# Nanobody mutations against ribosomal protein L7

The target is 50S ribosomal protein L7 from Bacillota: MNQFVDVSKVIGMKQTLKAVKEGKALKVILAEDTDESIKKSIVECCDSHQITVERVETKVGLGKAGGIDRAAAVIAIIK

The starting nanobody, numbered sequentially along its chain: EVQLVESGGGLVQAGGSLRLSCAASGSTRRNFINRWYRQAPGKQRELVASIESDGSTEYVDSVKGRFTISRDNAENTLYLQMNSLKPEDTAVYYCWDLTISPRLRAYWGQGTQVTVSS

Predicted starting complex, target first:
Amino acid sequence: MNQFVDVSKVIGMKQTLKAVKEGKALKVILAEDTDESIKKSIVECCDSHQITVERVETKVGLGKAGGIDRAAAVIAIIK
Amino acid sequence: EVQLVESGGGLVQAGGSLRLSCAASGSTRRNFINRWYRQAPGKQRELVASIESDGSTEYVDSVKGRFTISRDNAENTLYLQMNSLKPEDTAVYYCWDLTISPRLRAYWGQGTQVTVSS
């Protein structure tokens, strides 16, 4: 009766940028309360690689969604 | 916690139409991507149609112009309108839901059989 699977993902700016540049990212999720310079870097990289960026309100919420015990600024979902 | 239940499958003659539904139940959730997959006997499961949070859609070439994916967020239901059905569309159809809240997870429905007779 398993109706779900864990989603392959990477967490953090460095890993997200690497995944996007390597063509491994399906979608990127960015927390709005993240530092503006980090958000700018993520958005610019994703735009240049035609990757959609989803926004969520908080790093705390994104960390929870990612299954970790801390805030996360950005997560990339891997193909 | 999240359960996806497909309905609307059945036996139909070639050229006919069916509308599949996928009702999602469970706790509060936020969807990113919804998809329909299908698996024909002896074949691997394949993507049929995808709809993103912004409403943009994609289709496998073999169904373009015949199938339409849609979503009713108020009713938490995903649809696949299938027109001009062909015997090669015969398969078990699965809905697939990628959610972020409460956890980032991909969910599968149990599937609904579509059989298209010549």

All structures and outcomes here are computed predictions, not measurements.

## Glu52→Asp

The first design, Glu52→Asp in the binder's CDR2, scores above the starting nanobody. Both acids form a salt bridge with target Lys27. The shorter aspartate may hold the charge with less flexibility, though the contact itself is unchanged. This design becomes the incumbent, the best so far and the parent of the next.

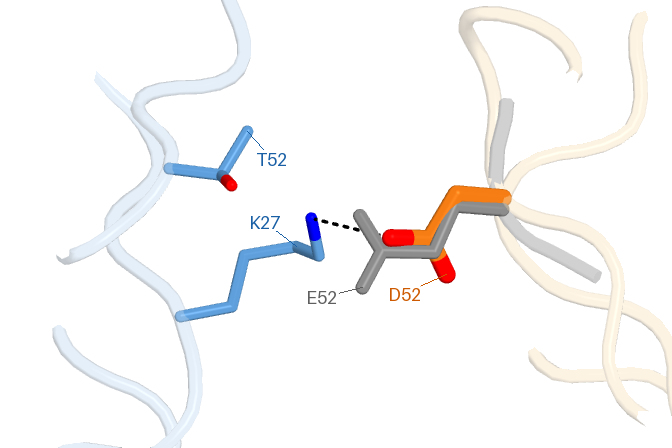
Glu52→Asp beside target Lys27 and Thr52, with the old side chain gray, the new one orange and target residues blue. In every panel, a dashed line is a polar contact in that particular model; the description keeps to bonds found in a majority of the models.

## Arg30→Gly/Leu104→Met

Computed binding goes down with Arg30→Gly/Leu104→Met, and the incumbent stays. Glycine gives up the salt bridge from CDR1 to target Glu54. In CDR3, methionine keeps the backbone hydrogen bond to target Ala65 and still packs against Val7 and Ile29, exchanging Ile77 for Ala65 and Ile75. The lost charge pair is a plausible cause, but the mutations are not separated.

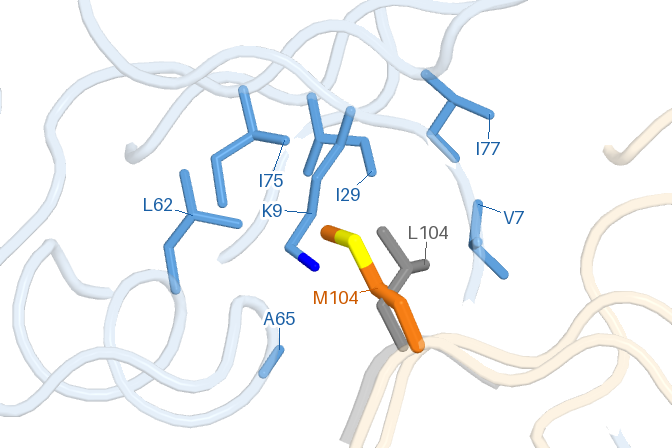
Leu104→Met among target Val7, Ile29, Ala65, Ile75 and Ile77.

## Pro102→Ser

Pro102→Ser, in CDR3, comes out ahead in the prediction and is carried forward. Either residue only grazes target Lys64 and Ala65, so direct contacts do not explain the gain. Removing proline's ring may let the loop resettle: binder Leu98 now packs against target Ile77, while Ile100 loses target Ile29.

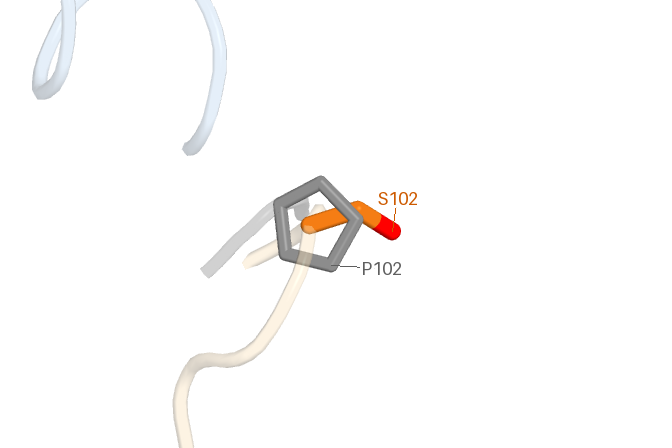
Pro102→Ser, with no target residue near enough to be drawn.

## Phe32→Leu/Ile100→Leu

With Phe32→Leu/Ile100→Leu, predicted binding is essentially unchanged, so the incumbent remains. Phe32 in CDR1 lies against target Lys27, Ile29 and Glu54; leucine retains only the Glu54 packing but adds a backbone hydrogen bond with Lys27. In CDR3, position 100 loosens its contact with target Ala65. Gains and losses may cancel.

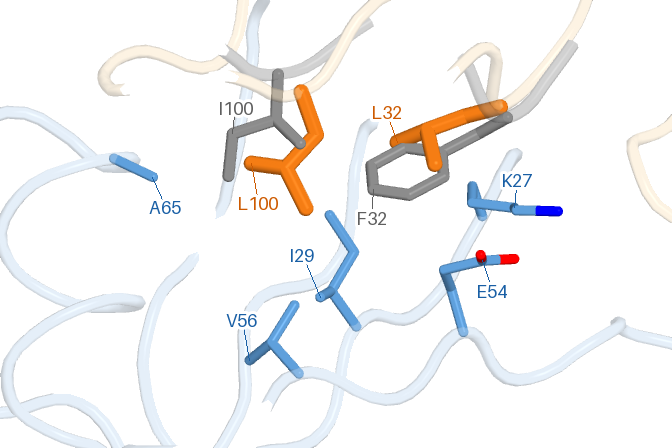
Phe32→Leu/Ile100→Leu with target Lys27, Ile29, Glu54, Val56 and Ala65.

## Ala106→Leu

The CDR3 mutation Ala106→Leu is expected to reduce affinity sharply and is discarded. The backbone hydrogen bond to target Val5 survives, but the larger side chain earns no new packing. Where two backbones pair this closely, there may be little room beyond a methyl group.

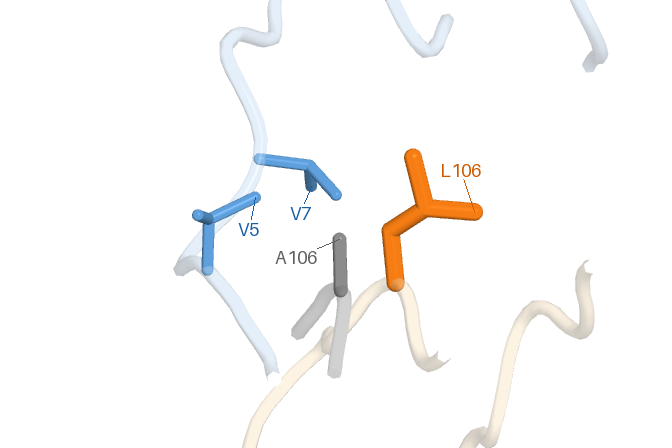
Ala106→Leu next to target Val5 and Val7.

## Thr99→Ile/Leu104→Ile

Thr99→Ile/Leu104→Ile, both in CDR3, gives a better predicted binder and a new incumbent. Position 99 has no persistent target contact before or after. Ile104 keeps the backbone bond to target Ala65 and packs against Ala65 and Ile77, whereas leucine reached Val7, Ile29 and Ile77. A β-branched side chain may steady the extended backbone here, but either mutation could supply the gain.

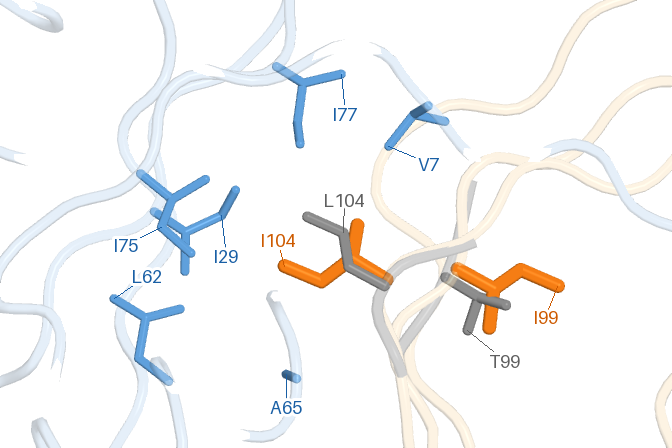
Thr99→Ile/Leu104→Ile with target Val7, Ile29, Ala65, Ile75 and Ile77.

## Ser102→Tyr/Arg105→Val

The CDR3 pair Ser102→Tyr/Arg105→Val scores far below the incumbent. Tyrosine, like serine, hardly reaches target Lys64 and Ala65. Arg105 lies against target Phe4 and forms a salt bridge with Asp6, and the short, neutral valine does neither. That loss is the likelier explanation, although tyrosine could also disturb the loop.

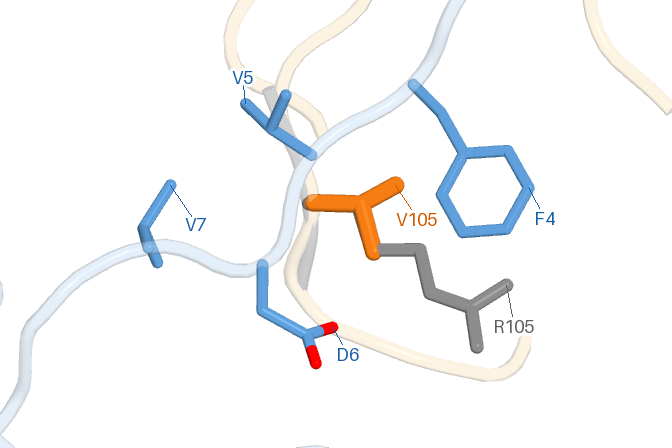
Arg105→Val alongside target Phe4, Val5, Asp6 and Val7.

## Arg35→Lys/Arg105→Lys

Arg35→Lys/Arg105→Lys falls far behind in the prediction. No reliable binding arrangement emerges, so the lysines' contacts are unknown. In the incumbent, Arg35 of CDR1 only brushes target Leu26, while Arg105 engages Phe4 and Asp6. Lysine preserves charge but lacks the flat guanidinium group, which may matter at either position.

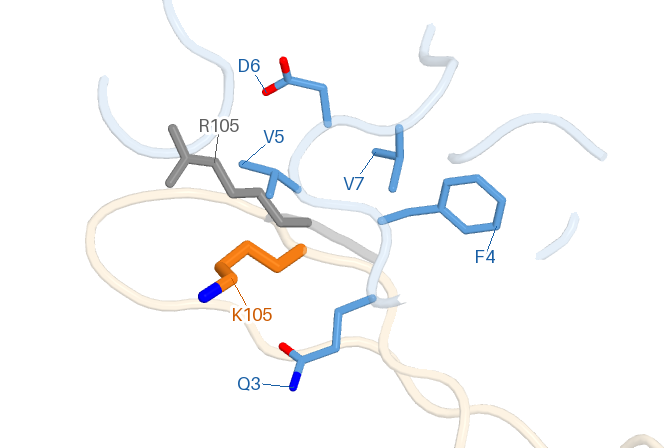
Arg105→Lys beside the target segment from Gln3 to Val7.

## Asp54→Glu/Ala106→Tyr

Computed binding drops steeply for Asp54→Glu/Ala106→Tyr, and the complex cannot be modelled with confidence. Binder Asp54, in CDR2, has only a glancing contact with target Thr52, whereas Ala106 pairs with the backbone of target Val5. Given the leucine result, crowding by tyrosine is the stronger suspect.

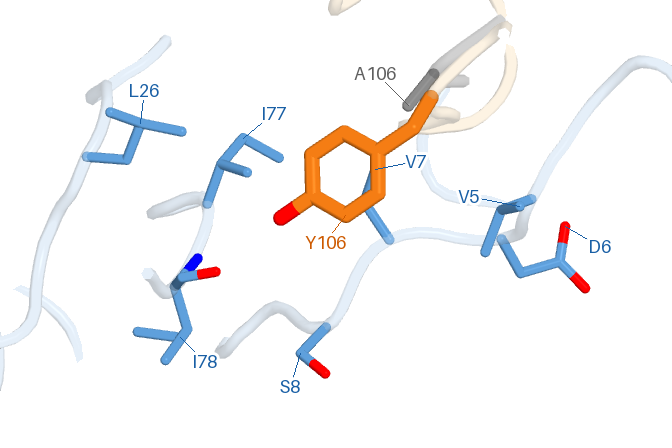
Ala106→Tyr, laid onto the incumbent's pose, near target Val5, Val7, Leu26 and Ile77.

## Ile104→Trp/Ala106→Trp

Ile104→Trp/Ala106→Trp makes a much poorer predicted binder, with no dependable placement on the target. The original CDR3 residues form backbone hydrogen bonds to target Ala65 and Val5, respectively. Two bulky indole rings probably obstruct this close approach, though their separate effects are unknown.

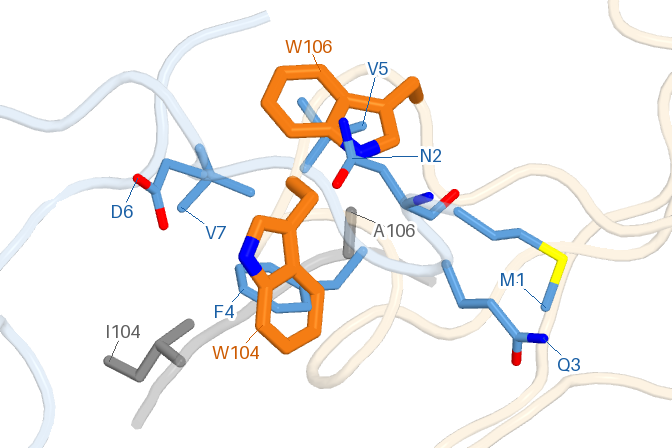
Ile104→Trp/Ala106→Trp, laid onto the incumbent's pose, with target Met1 through Val7.

## Ser53→Met/Ile100→Tyr

Ser53→Met/Ile100→Tyr scores below the incumbent. In CDR2, methionine replaces serine's hydrogen bond to target Glu54 with simple packing. Tyr100 keeps its contact with target Ala65 and adds Val56. The added packing may not repay the loss of a polar partner for the carboxylate, but neither mutation is tested alone.

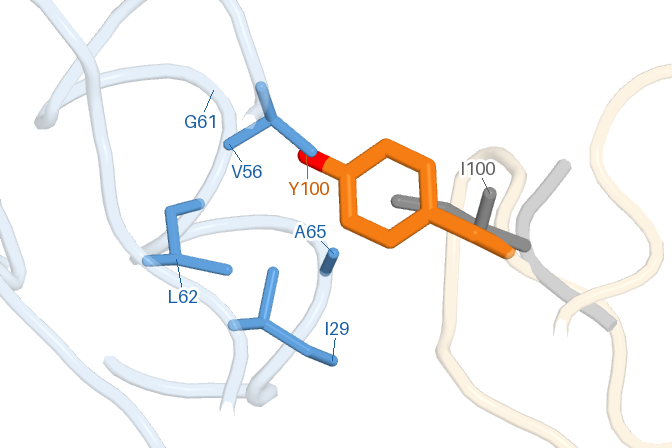
Ile100→Tyr near target Ile29, Val56, Leu62 and Ala65.

## Ile33→Leu

Ile33→Leu, in CDR1, is expected to reduce affinity and is not kept. Isoleucine packs against target Leu26 and Lys27, but leucine holds only Leu26. Although binder Phe32 gains a backbone hydrogen bond with Lys27, the position of the branch at residue 33 appears to matter more.

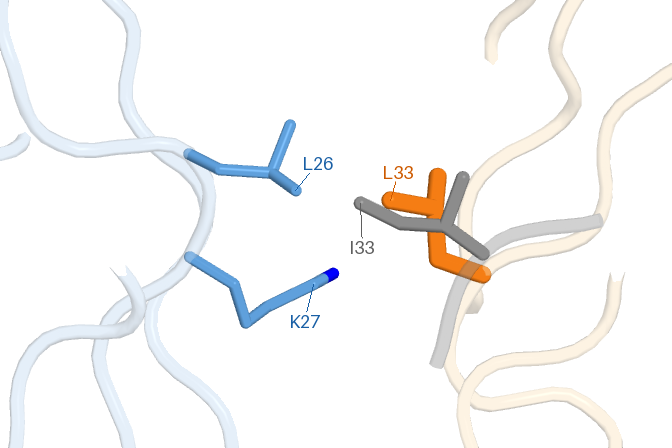
Ile33→Leu against target Leu26 and Lys27.

## Leu98→Glu

With Leu98→Glu in CDR3, the design comes out far behind in the prediction and has no trustworthy docked structure. In the incumbent, leucine sits loosely near target Val7, Leu26, Lys27 and Ile77. These surroundings are mostly nonpolar, so a carboxylate would probably pay heavily for shedding water, even with a lysine nearby.

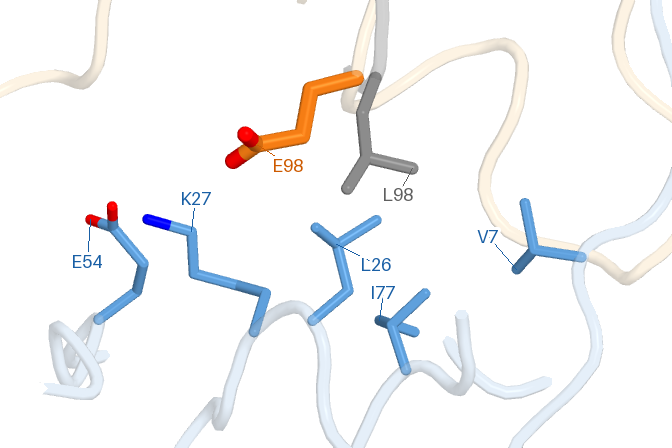
Leu98→Glu, laid onto the incumbent's pose, among target Val7, Leu26, Lys27, Glu54 and Ile77.

## Arg30→Ile

Arg30→Ile sends computed binding far down. Arginine forms a salt bridge with target Glu54 and a hydrogen bond to the backbone of Arg55, while isoleucine makes no lasting contact. A new hydrogen bond from binder Ser53 to target Lys27 does not compensate. This single mutation shows the predicted value of the CDR1 arginine directly.

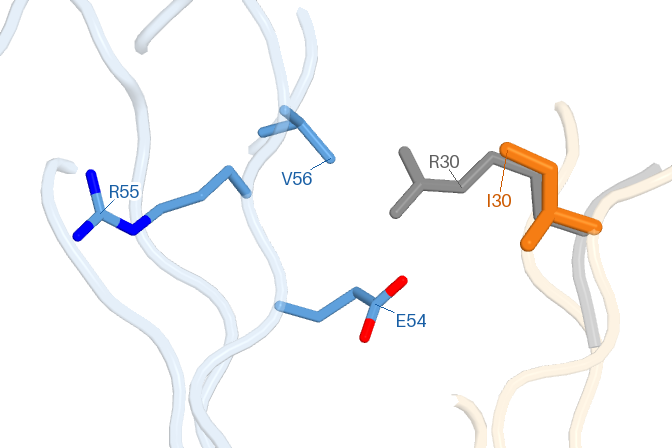
Arg30→Ile facing target Glu54, Arg55 and Val56.

## Arg30→Trp/Phe32→Ile

The CDR1 design Arg30→Trp/Phe32→Ile is a poorer predicted binder than the incumbent. Tryptophan only skims target Glu54 and Arg55, replacing neither polar interaction. Ile32 packs against target Lys27 and Glu54 but loses Ile29. The result fits the other replacements of Arg30, though Ile32 may contribute.

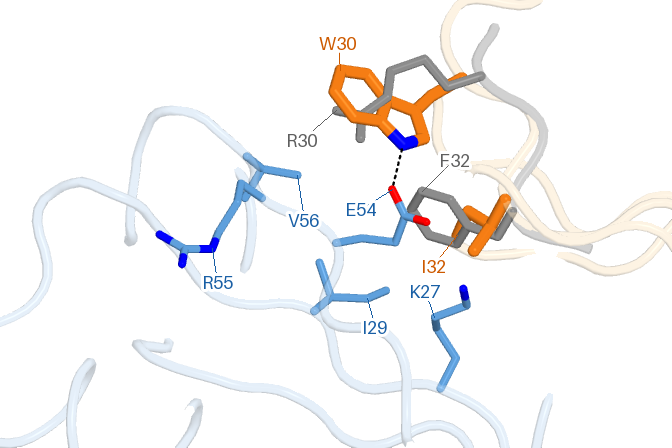
Arg30→Trp/Phe32→Ile with target Lys27, Ile29, Glu54, Arg55 and Val56.

## Thr28→Ile/Phe32→Leu

Thr28→Ile/Phe32→Leu, both in CDR1, is expected to enhance affinity and replaces the incumbent. Neither residue at position 28 holds a target contact. Leu32 preserves packing against target Lys27, Ile29 and Glu54 and adds a backbone hydrogen bond with Lys27. Nearby, binder Ser53 also bonds to Lys27, and binder Asp52 and Asp54 pack against target Thr52. The smaller residue may let CDR1 and CDR2 settle closer, but Leu32 brought no net gain alongside Ile100→Leu, so it cannot take sole credit.

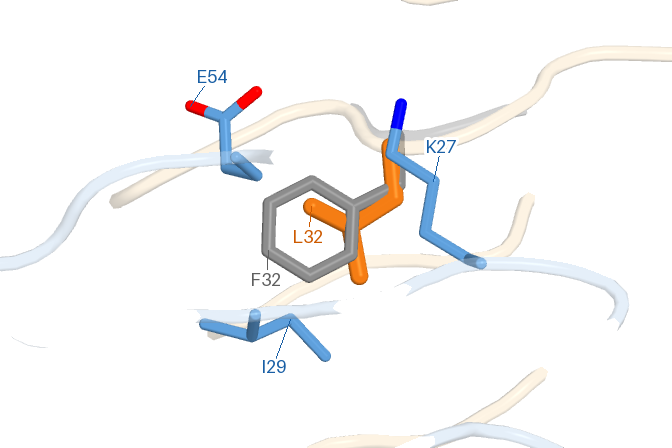
Phe32→Leu against target Lys27, Ile29 and Glu54.

## The resulting nanobody

The best design carries Thr28→Ile/Phe32→Leu/Glu52→Asp/Thr99→Ile/Pro102→Ser/Leu104→Ile. It scores far above the start, and its interface is predicted with confidence.

Its sequence is: EVQLVESGGGLVQAGGSLRLSCAASGSIRRNLINRWYRQAPGKQRELVASIDSDGSTEYVDSVKGRFTISRDNAENTLYLQMNSLKPEDTAVYYCWDLIISSRIRAYWGQGTQVTVSS

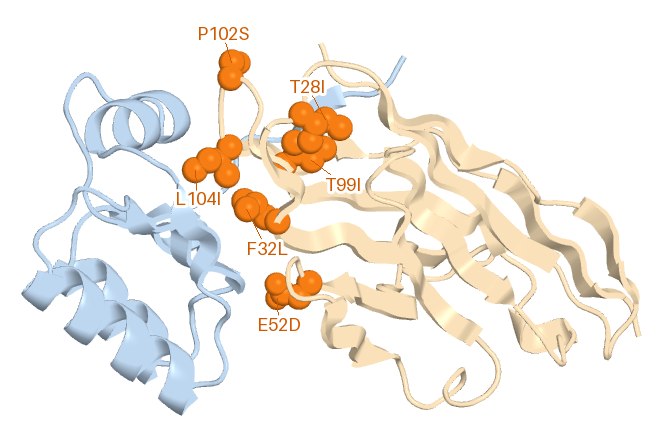
The final complex, with the target pale blue, the binder pale orange and side chains that differ from the start as orange spheres.

## What the target asks of a binder

Around target Lys27 and Glu54, the predictions favor precise polar partners. Binder Arg30 pairs with Glu54, and in the final design also with Glu57, while bonding to the Arg55 backbone. A short acid at binder position 52 meets Lys27, and Ser53 hydrogen-bonds to both Lys27 and Glu54. Beside them, leucine or phenylalanine at 32 covers target Ile29, and isoleucine at 33 fits Leu26 and Lys27.

Along CDR3 and the adjoining framework, the predictions favor close backbone pairing: binder Ile104 with target Ala65, Ala106 with Val5, and Trp108 with Gln3. Position 104 suits a medium-sized aliphatic side chain facing target Ile75 and Ile77, and 106 should stay small. Binder Arg105 and Tyr107 lie against target Phe4. The arginine seems worth keeping, although it is only ever replaced in double mutants.

The changes the predictions most clearly disfavor are bulk at binder position 106, a negative charge at 98 and the loss of arginine at 30.